User: Which surface does this nanobody cover on its target, a nitroreductase from an unclassified Mycobacterium?

Target: MRPTLLKPYNKVIRPIAGRPHSPYALLEHVGRRTGRTYVTPVGAFPYEGGFVIGLSYGADVDWCRNLMASGRAALTWHGRTFSLERPEIIPMSPAVLQAVPSYFRLPARELKQFVWLHPPSA

Starting nanobody: QVQLQESGGGLVQAGGSLRLSCAASGYIGNLFLMGWYRQAPGKEREFVAAIIAIVTTVYADSVKGRFTISRDNAKNTVYLQMNSLKPEDTAVYYCAASPDIANPDFYWGQGTQVTVSS

Predicted starting complex, target first:
């Protein structure tokens, strides 16, 4: 199962996530059934005032479903924590591809969908 | 499938140095993450050092200032220069790689033993 398959990966990536200069961020999301807070390492990139996260295993992964249910997330990226809201599934597009750093664009072109996390309303 | 082959392990006295190498094959292009983890007997595998996005280096606090990670992108090879070695650095060192940030695949080498005697 996807959460079980990702558990060893997450443990390995977590020590390097959220740090300065790391493209791996730490995503805090609330379990839609448990109400508990989970922290998942994700690849995240600034986009339109918020962040985009690639959906390698599609939108049915637990962290994505949790975000859609709660409407909120916290993301620790480059040593800073951002409060984000209104998760939105968007398709790959030239605009999204430009938000991904050049050294990662070839792998990113194979993704069909991203989650866009918006900045808080001012 | 990514295949990783470590080399350079061995026996060394405390205060000495070793250089580990890990060559990757079976992947077209540059691997997004290449790095080193280690596992001492009876302990969980722990992070040592990594190069992310080809140029960004990250180190565990316990090795900062003593270990240096570097990468030859043309050869898809990562190196770990280990200086000022201590007995607590004794472990099997595993090379690790991840193809890209969006892909959760993670590959391990077979490991190379590093033994630091007092």
């Amino acid at each position: 199962m996807r959460p079980t398959l990702l558990k060893p990966y997450n443990k390995v990536i977590r020590p390097i996530a959220g740090r300065p200069h790391s493209p791996y961020a730490l995503l805090e999301h609330v379990g839609r059934r448990t109400g508990r807070t989970y922290v998942t390492p994700v690849g995240a990139f600034p986009y339109e005032g918020g962040f985009v996260i690639g959906l390698s295993y599609g939108a049915d992964v637990d962290w994505c479903r949790n975000l859609m249910a709660s409407g909120r997330a916290a993301l620790t990226w480059h040593g800073r924590t951002f409060s984000l809201e209104r998760p939105e599934i968007i398709p790959m597009s030239p605009a999204v591809l430009q938000a991904v750093p050049s050294y990662f664009r070839l792998p990113a072109r194979e993704l069909k969908q991203f989650v866009w996390l918006h900045p808080p309303s001012a | 499938q990514v295949q990783l082959q470590e080399s350079g392990g061995g026996l060394v006295q405390a205060g000495g140095s070793l250089r580990l190498s890990c060559a990757a094959s079976g992947y077209i292009g540059n691997l997004f993450l290449m790095g080193w983890y280690r596992q001492a007997p009876g302990k969980e595998r722990e992070f040592v050092a990594a190069i992310i996005a080809i140029v960004t280096t990250v180190y565990a606090d316990s090795v900062k200032g003593r270990f240096t990670i570097s990468r030859d992108n043309a050869k898809n090879t990562v190196y770990l220069q280990m200086n000022s070695l201590k007995p607590e650095d004794t472990a099997v060192y595993y090379c690790a790689a991840s193809p890209d940030i969006a892909n959760p695949d993670f590959y391990w080498g077979q490991g190379t033993q590093v033994t630091v005697s007092s």

Expert: It covers a largely hydrophobic patch: the target's helical Y9, V12 and I16, the stretch from R19 to Y24, loop residues S56 and Y57, and helical Y103 and F104. Numbering is sequential along each chain, with no antibody scheme. All structures and binding changes here are computed, not measured.

User: Describe the change in predicted affinity from the binder mutations I52->V and N103->T.

Expert: Predicted affinity falls. Binder I52 rests against target I16, P23 and Y24, while binder N103 has no stable contact. Valine may fill that space less well, but the variant has no reliable pose to confirm it.

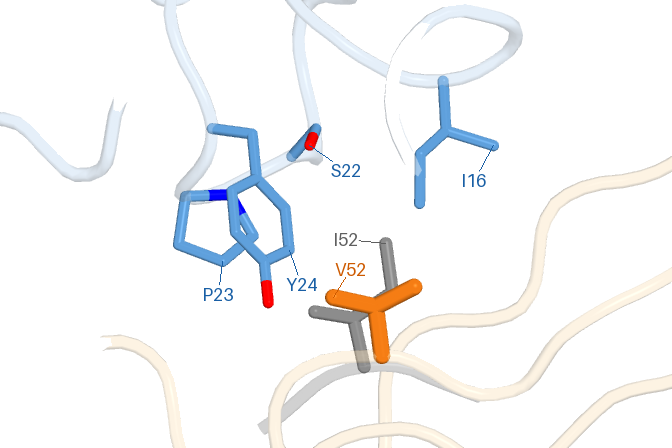
I52->V, with the old side chain gray, the new one orange, and target I16, P23 and Y24 blue. These views use one predicted model apiece and draw its polar contacts as dashes; the discussion ignores those that don't recur across predictions.

User: Classify Y59->D, S98->R, A102->L and F106->S together: enhancing, neutral or detrimental?

Expert: Detrimental to predicted affinity, so the starting design stays. The variant cannot be placed confidently. Serine removes a ring that covers target Y9, V12 and I13, though the new charges or bulkier leucine could also matter.

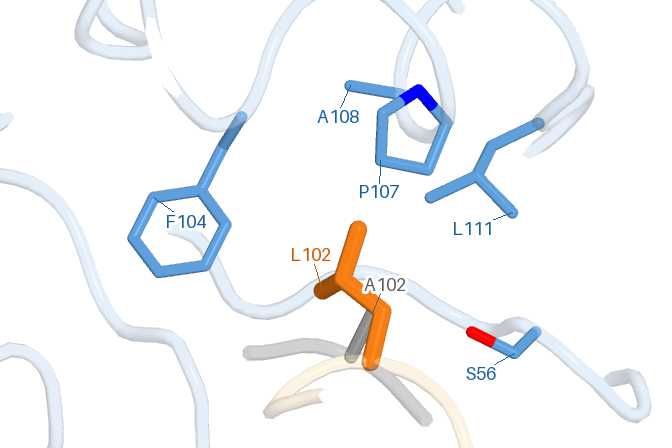
A102->L with target S56, F104 and P107.

User: What's the verdict on I101->F with N103->P?

Expert: Favourable: modelled binding improves, making this the current lead. In CDR3, F101 keeps the contacts with target P23, Y24, G43 and F104 and adds a backbone hydrogen bond to Y24. Binder P103 meets target Y9 and forms a backbone hydrogen bond to Y57. These gains, perhaps with a stiffer loop, seem to outweigh contacts lost by binder D100 and A102.

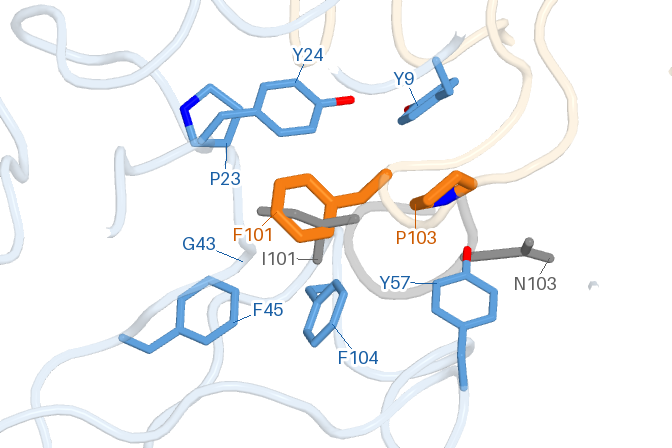
I101->F and N103->P with target Y9, Y24, Y57 and F104.

User: Should F32->I with F106->V be avoided?

Expert: As a pair here, yes: predicted binding drops sharply. CDR1 residue 32 trades target Y24 for F104, and binder F101 shifts from target P23 toward A108 and L111. Binder V106 still touches target Y9 and V12. The contacts don't explain so large a loss.

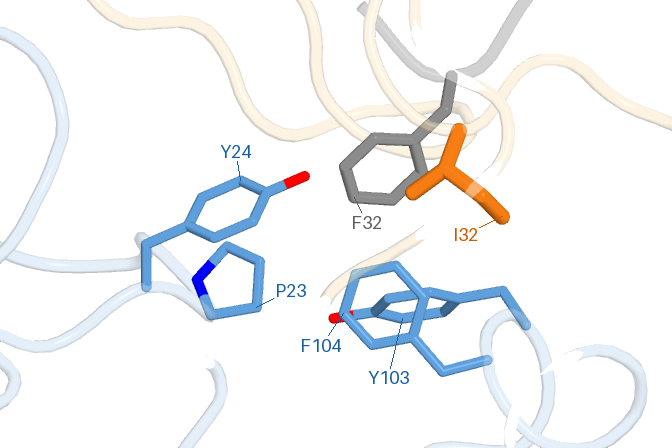
F32->I with target Y24, Y103 and F104.

User: Summarise the binding consequence of V58->F with D100->G.

Expert: Essentially unaltered predicted binding, so neither is kept. In CDR2, F58 reaches target I16 and S22 as well as R19, while binder residue 100 remains peripheral. The extra packing brings no net benefit in this pairing.

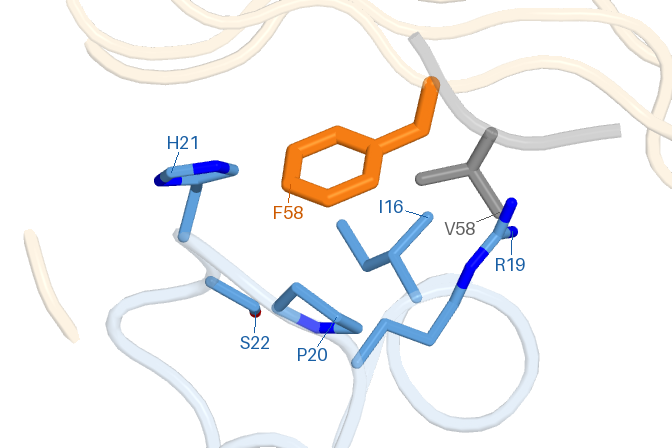
V58->F with target I16, R19 and S22.

User: I was wondering whether F32->S with S98->G makes this a weaker binder.

Expert: Yes, it is predicted to be far weaker, with no dependable pose. Binder F32 leans on target Y24, and binder S98 grazes target Y9. Lost hydrophobic bulk or a looser CDR3 could be responsible.

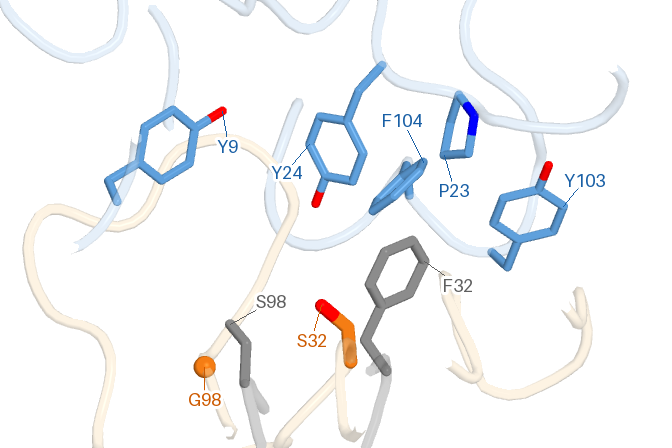
F32->S and S98->G with target Y9 and Y24.

User: How does predicted affinity change with F32->M, A50->Q, Y59->Q and D100->N?

Expert: Predicted affinity falls steeply. The binder loses the F32 ring beside target Y24, and also Y59, whose backbone bonds to target R19. With four mutations and no trustworthy structure, the cause stays open.

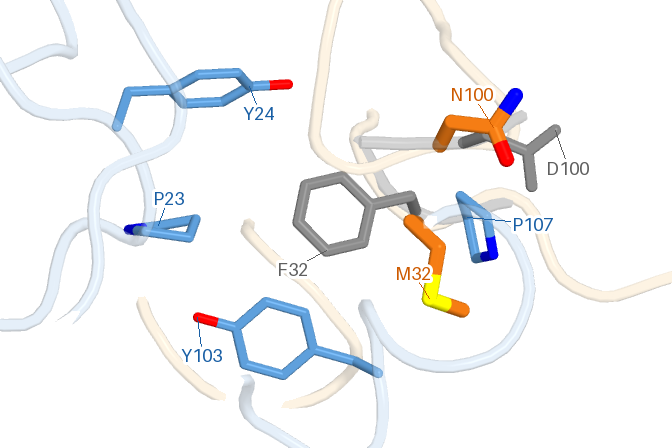
F32->M and D100->N overlaid on the earlier design's pose, with target Y24 and P107.

User: Is S98->K with D100->M enhancing, neutral or detrimental?

Expert: Strongly detrimental in the prediction, which finds no convincing pose. Both original CDR3 residues only brush the target, around Y9 and Y24. Lysine's charge may suit that aromatic surface poorly.

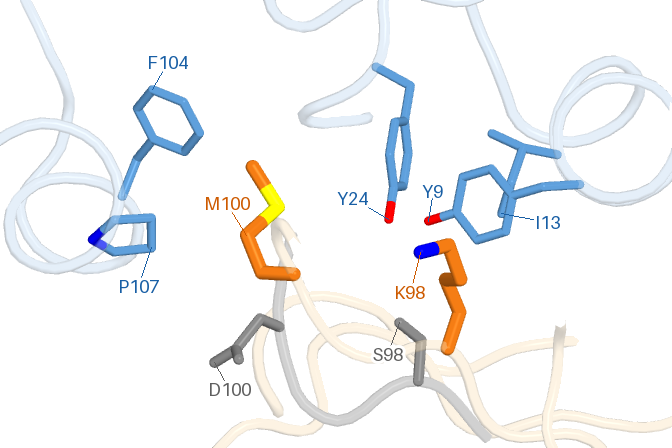
S98->K and D100->M overlaid on the earlier design's pose, with target Y9, Y24 and P107.

User: What's the verdict on N30->S, I54->G, V58->F and F106->V?

Expert: Favourable: predicted binding improves, and this becomes the current lead. Binder F58 again spans target I16, R19 and S22, and binder V106 retains target Y9 and V12. Binder L33 gains target V12, while binder T56 loses target H21. Positions 30 and 54 make no stable contact before or after. The broader packing may help, but no mutation is isolated.

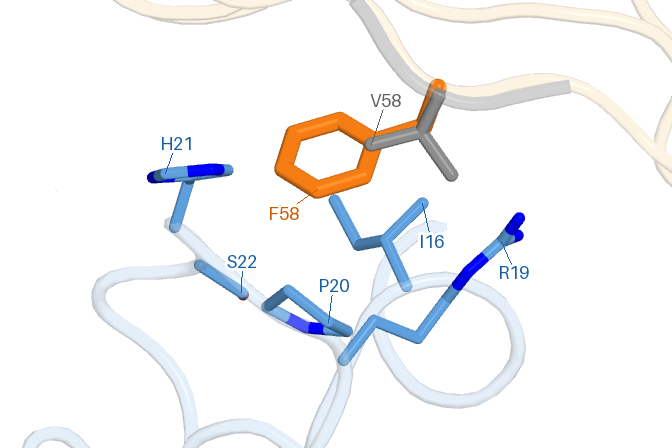
V58->F with target I16, R19 and S22.

User: Should the combination A96->L, F101->I, P103->Y and P104->F be avoided?

Expert: Not necessarily; it's predicted to be about neutral, and the current lead stands. In CDR3, L96 reaches target V12 and F104 engages target Y9 and Y57. However, binder I101 gives up target G43, F45 and the hydrogen bond to Y24, and binder Y103 leaves target Y9 for S56. Gains and losses may cancel.

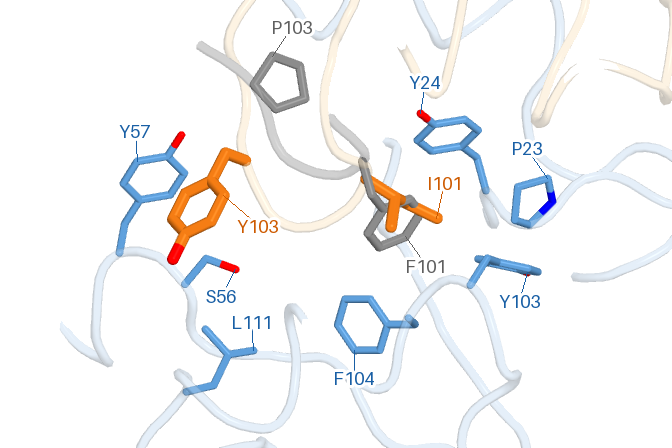
F101->I and P103->Y with target Y24, S56 and Y57.

User: Summarise the consequence of F32->Y with F58->L.

Expert: Greatly reduced binding in the model. Binder residue 32 keeps target Y103 but swaps Y24 for F104. Binder L58 holds only target I16, suggesting that leucine cannot match the ring's reach to R19 and S22.

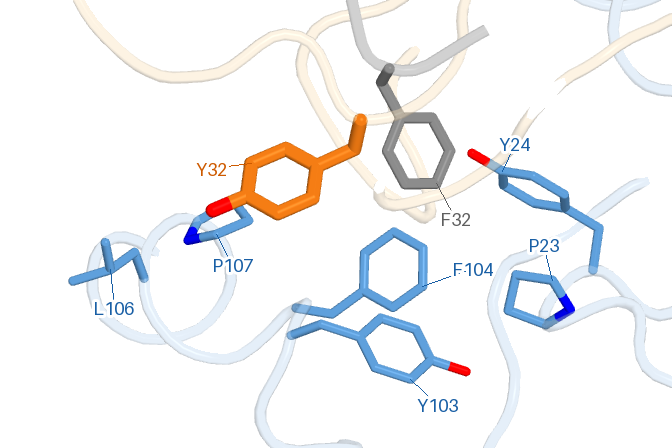
F32->Y with target Y24, Y103 and F104.

User: Does L33->I with F58->A make a weaker binder?

Expert: Yes, a much weaker one by prediction, and its placement is uncertain. Alanine is probably too small to span target I16, R19 and S22, and isoleucine changes the branching next to target V12.

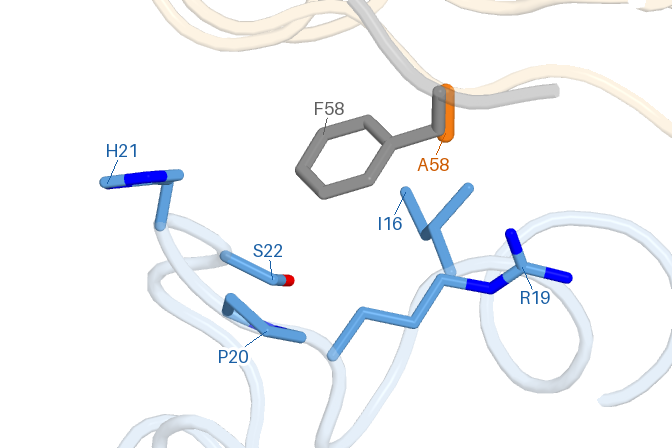
F58->A with target I16, R19 and S22.

User: Describe the affinity change from I52->D with F58->Y.

Expert: Predicted affinity falls a long way, with no reliable pose. Burying aspartate against target I16, P23 and Y24 is likely costly, although the added hydroxyl at binder position 58 may contribute.

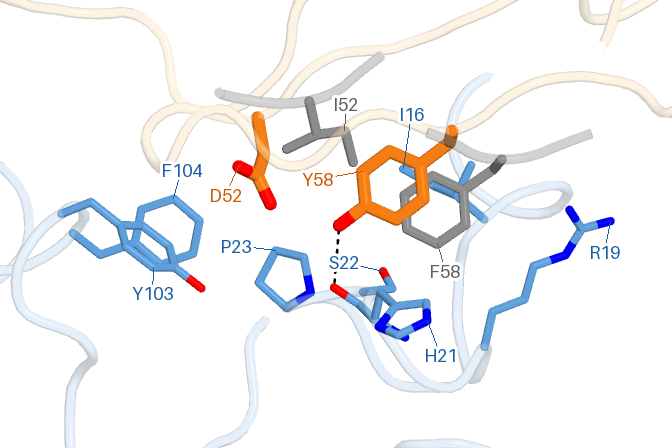
I52->D and F58->Y with target I16, R19 and P23.

User: How would you classify F58->W with V106->L?

Expert: Highly detrimental to computed affinity. Both side chains grow, at sites facing target I16 and V12 respectively. Crowding is plausible, but there is no confident structure to show it.

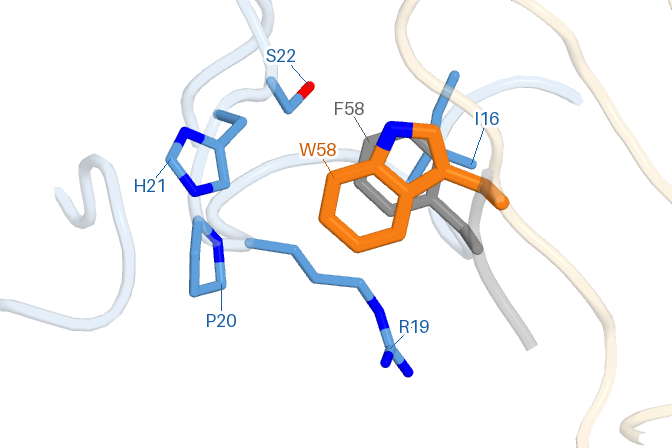
F58->W with target I16, R19 and S22.

User: What's the verdict on I28->T, F58->Y, P99->R and A102->D?

Expert: Unfavourable, with far weaker predicted binding. Binder Y58 hydrogen-bonds to the backbone of target H21 and S22 but loses R19. Binder D102 settles against target S56, while binder positions 28 and 99 still lack stable contacts. The new polar groups may not repay the cost of shedding water.

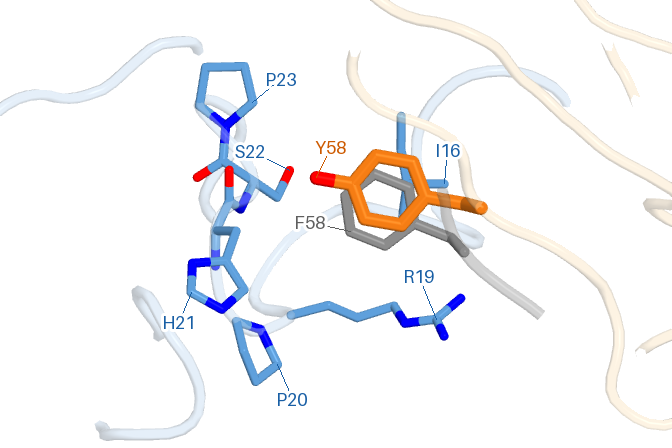
F58->Y with target I16, R19, H21 and S22.

User: Should I52->D with A102->D be avoided?

Expert: Yes, expected binding drops heavily, and the pose is unresolved. Aspartate replaces both the isoleucine on target I16, P23 and Y24 and the alanine skimming target S56 and Y57. Either charge could be poorly accommodated.

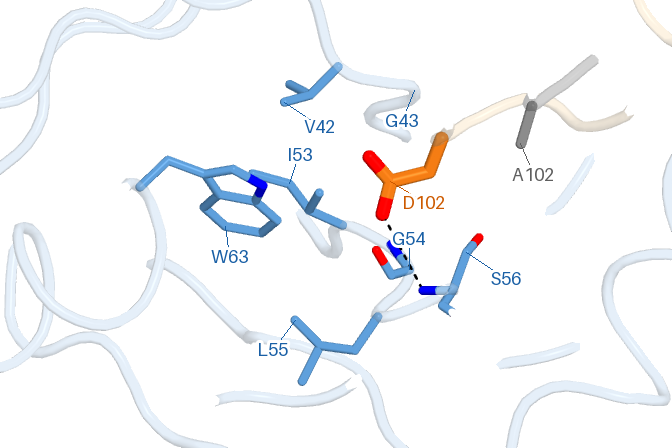
A102->D with target G43, L55 and S56.

User: Summarise the consequence of L33->V, T56->I, F58->Q and F101->E.

Expert: Reduced predicted binding, with a shifted pose. Binder V33 gains target Y24, binder I56 meets target Y103, and binder Q58 hydrogen-bonds to target R19 and the P20 backbone. Yet binder E101 retains only target F104. Losing both rings may outweigh the additions.

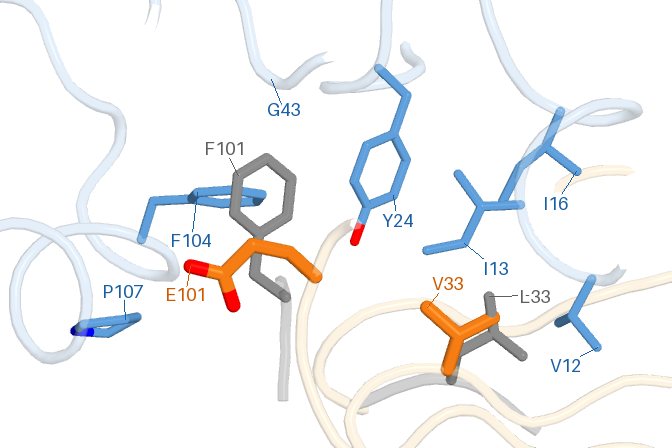
F101->E and L33->V with target V12, Y24 and F104.

User: Might F32->I with S98->I make this a weaker binder?

Expert: Not weaker; it is predicted to be stronger, and becomes the current lead. Binder I98 lies against target Y9, where serine had no stable contact, and binder I32 moves from target Y24 and Y103 to F104. The pose shifts: binder I52 and A53 gain target Y103, and binder A102 gains target P107. Binder L33 loses target V12, and binder F101 loses target P23 and its bond to Y24. Since F32->I also appears in an earlier, much poorer variant, context probably matters.

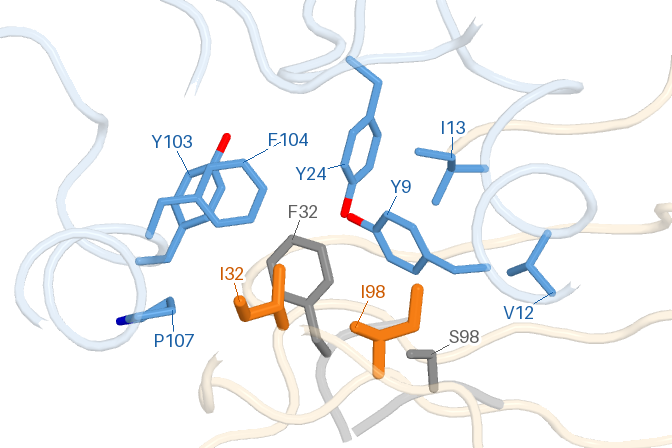
F32->I and S98->I with target Y9, Y24 and F104.

User: Describe the affinity change from Y59->R with V106->L.

Expert: Predicted affinity falls sharply. Binder residue 59 loses its backbone hydrogen bond to target R19 and brings a like charge nearby. Binder L106 keeps target V12 but trades Y9 for P8, and binder P104 loses its backbone bond to target Y57. Either mutation could be responsible.

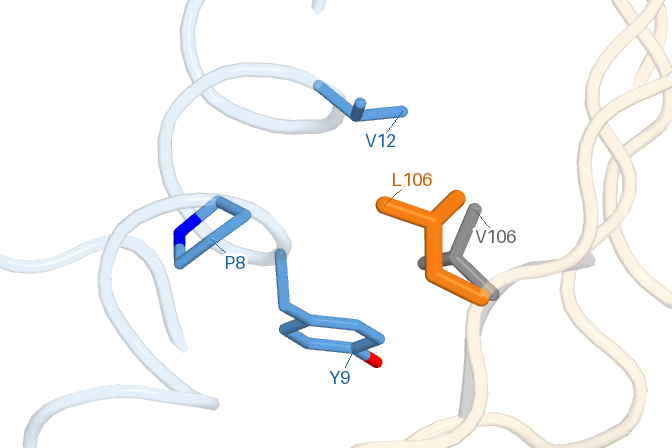
V106->L with target P8, Y9 and V12.

User: Which design comes out best overall?

Expert: The one carrying N30->S, F32->I, I54->G, V58->F, S98->I, I101->F, N103->P and F106->V. Its predicted binding is far better than the starting design's, and its modelled interface is confident.

Final nanobody: QVQLQESGGGLVQAGGSLRLSCAASGYIGSLILMGWYRQAPGKEREFVAAIIAGVTTFYADSVKGRFTISRDNAKNTVYLQMNSLKPEDTAVYYCAAIPDFAPPDVYWGQGTQVTVSS

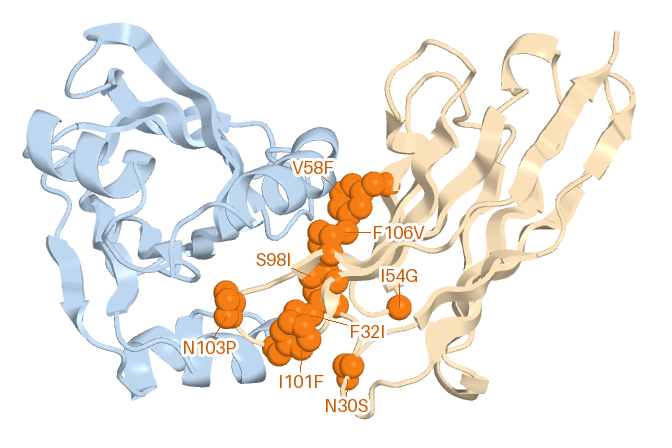
The final complex, with the target pale blue, the binder pale orange, and side chains that differ from the start as orange spheres.

User: What does this target want from a binder?

Expert: The predictions favour closely fitted hydrophobic side chains. Binder I98, P104 and V106 cover target Y9, while framework Y37, F47 and W108 cover the same helix at V12, P15 and I16. Binder I52 bridges target I16, P23, Y24 and Y103, binder F58 spans target I16, R19 and S22, and binder I32 meets target F104. Backbone hydrogen bonds link binder Y59 and P104 to target R19 and Y57 respectively. Binder F101 and P103 are favoured as a pair, though F101 is not among the final design's main contacts.

The predictions disfavour variants that shrink or charge binder position 52, replace F58, put leucine at 106, or introduce charge at 59, 98, 101 or 102. Because every variant combines mutations, these single-position preferences remain inferences.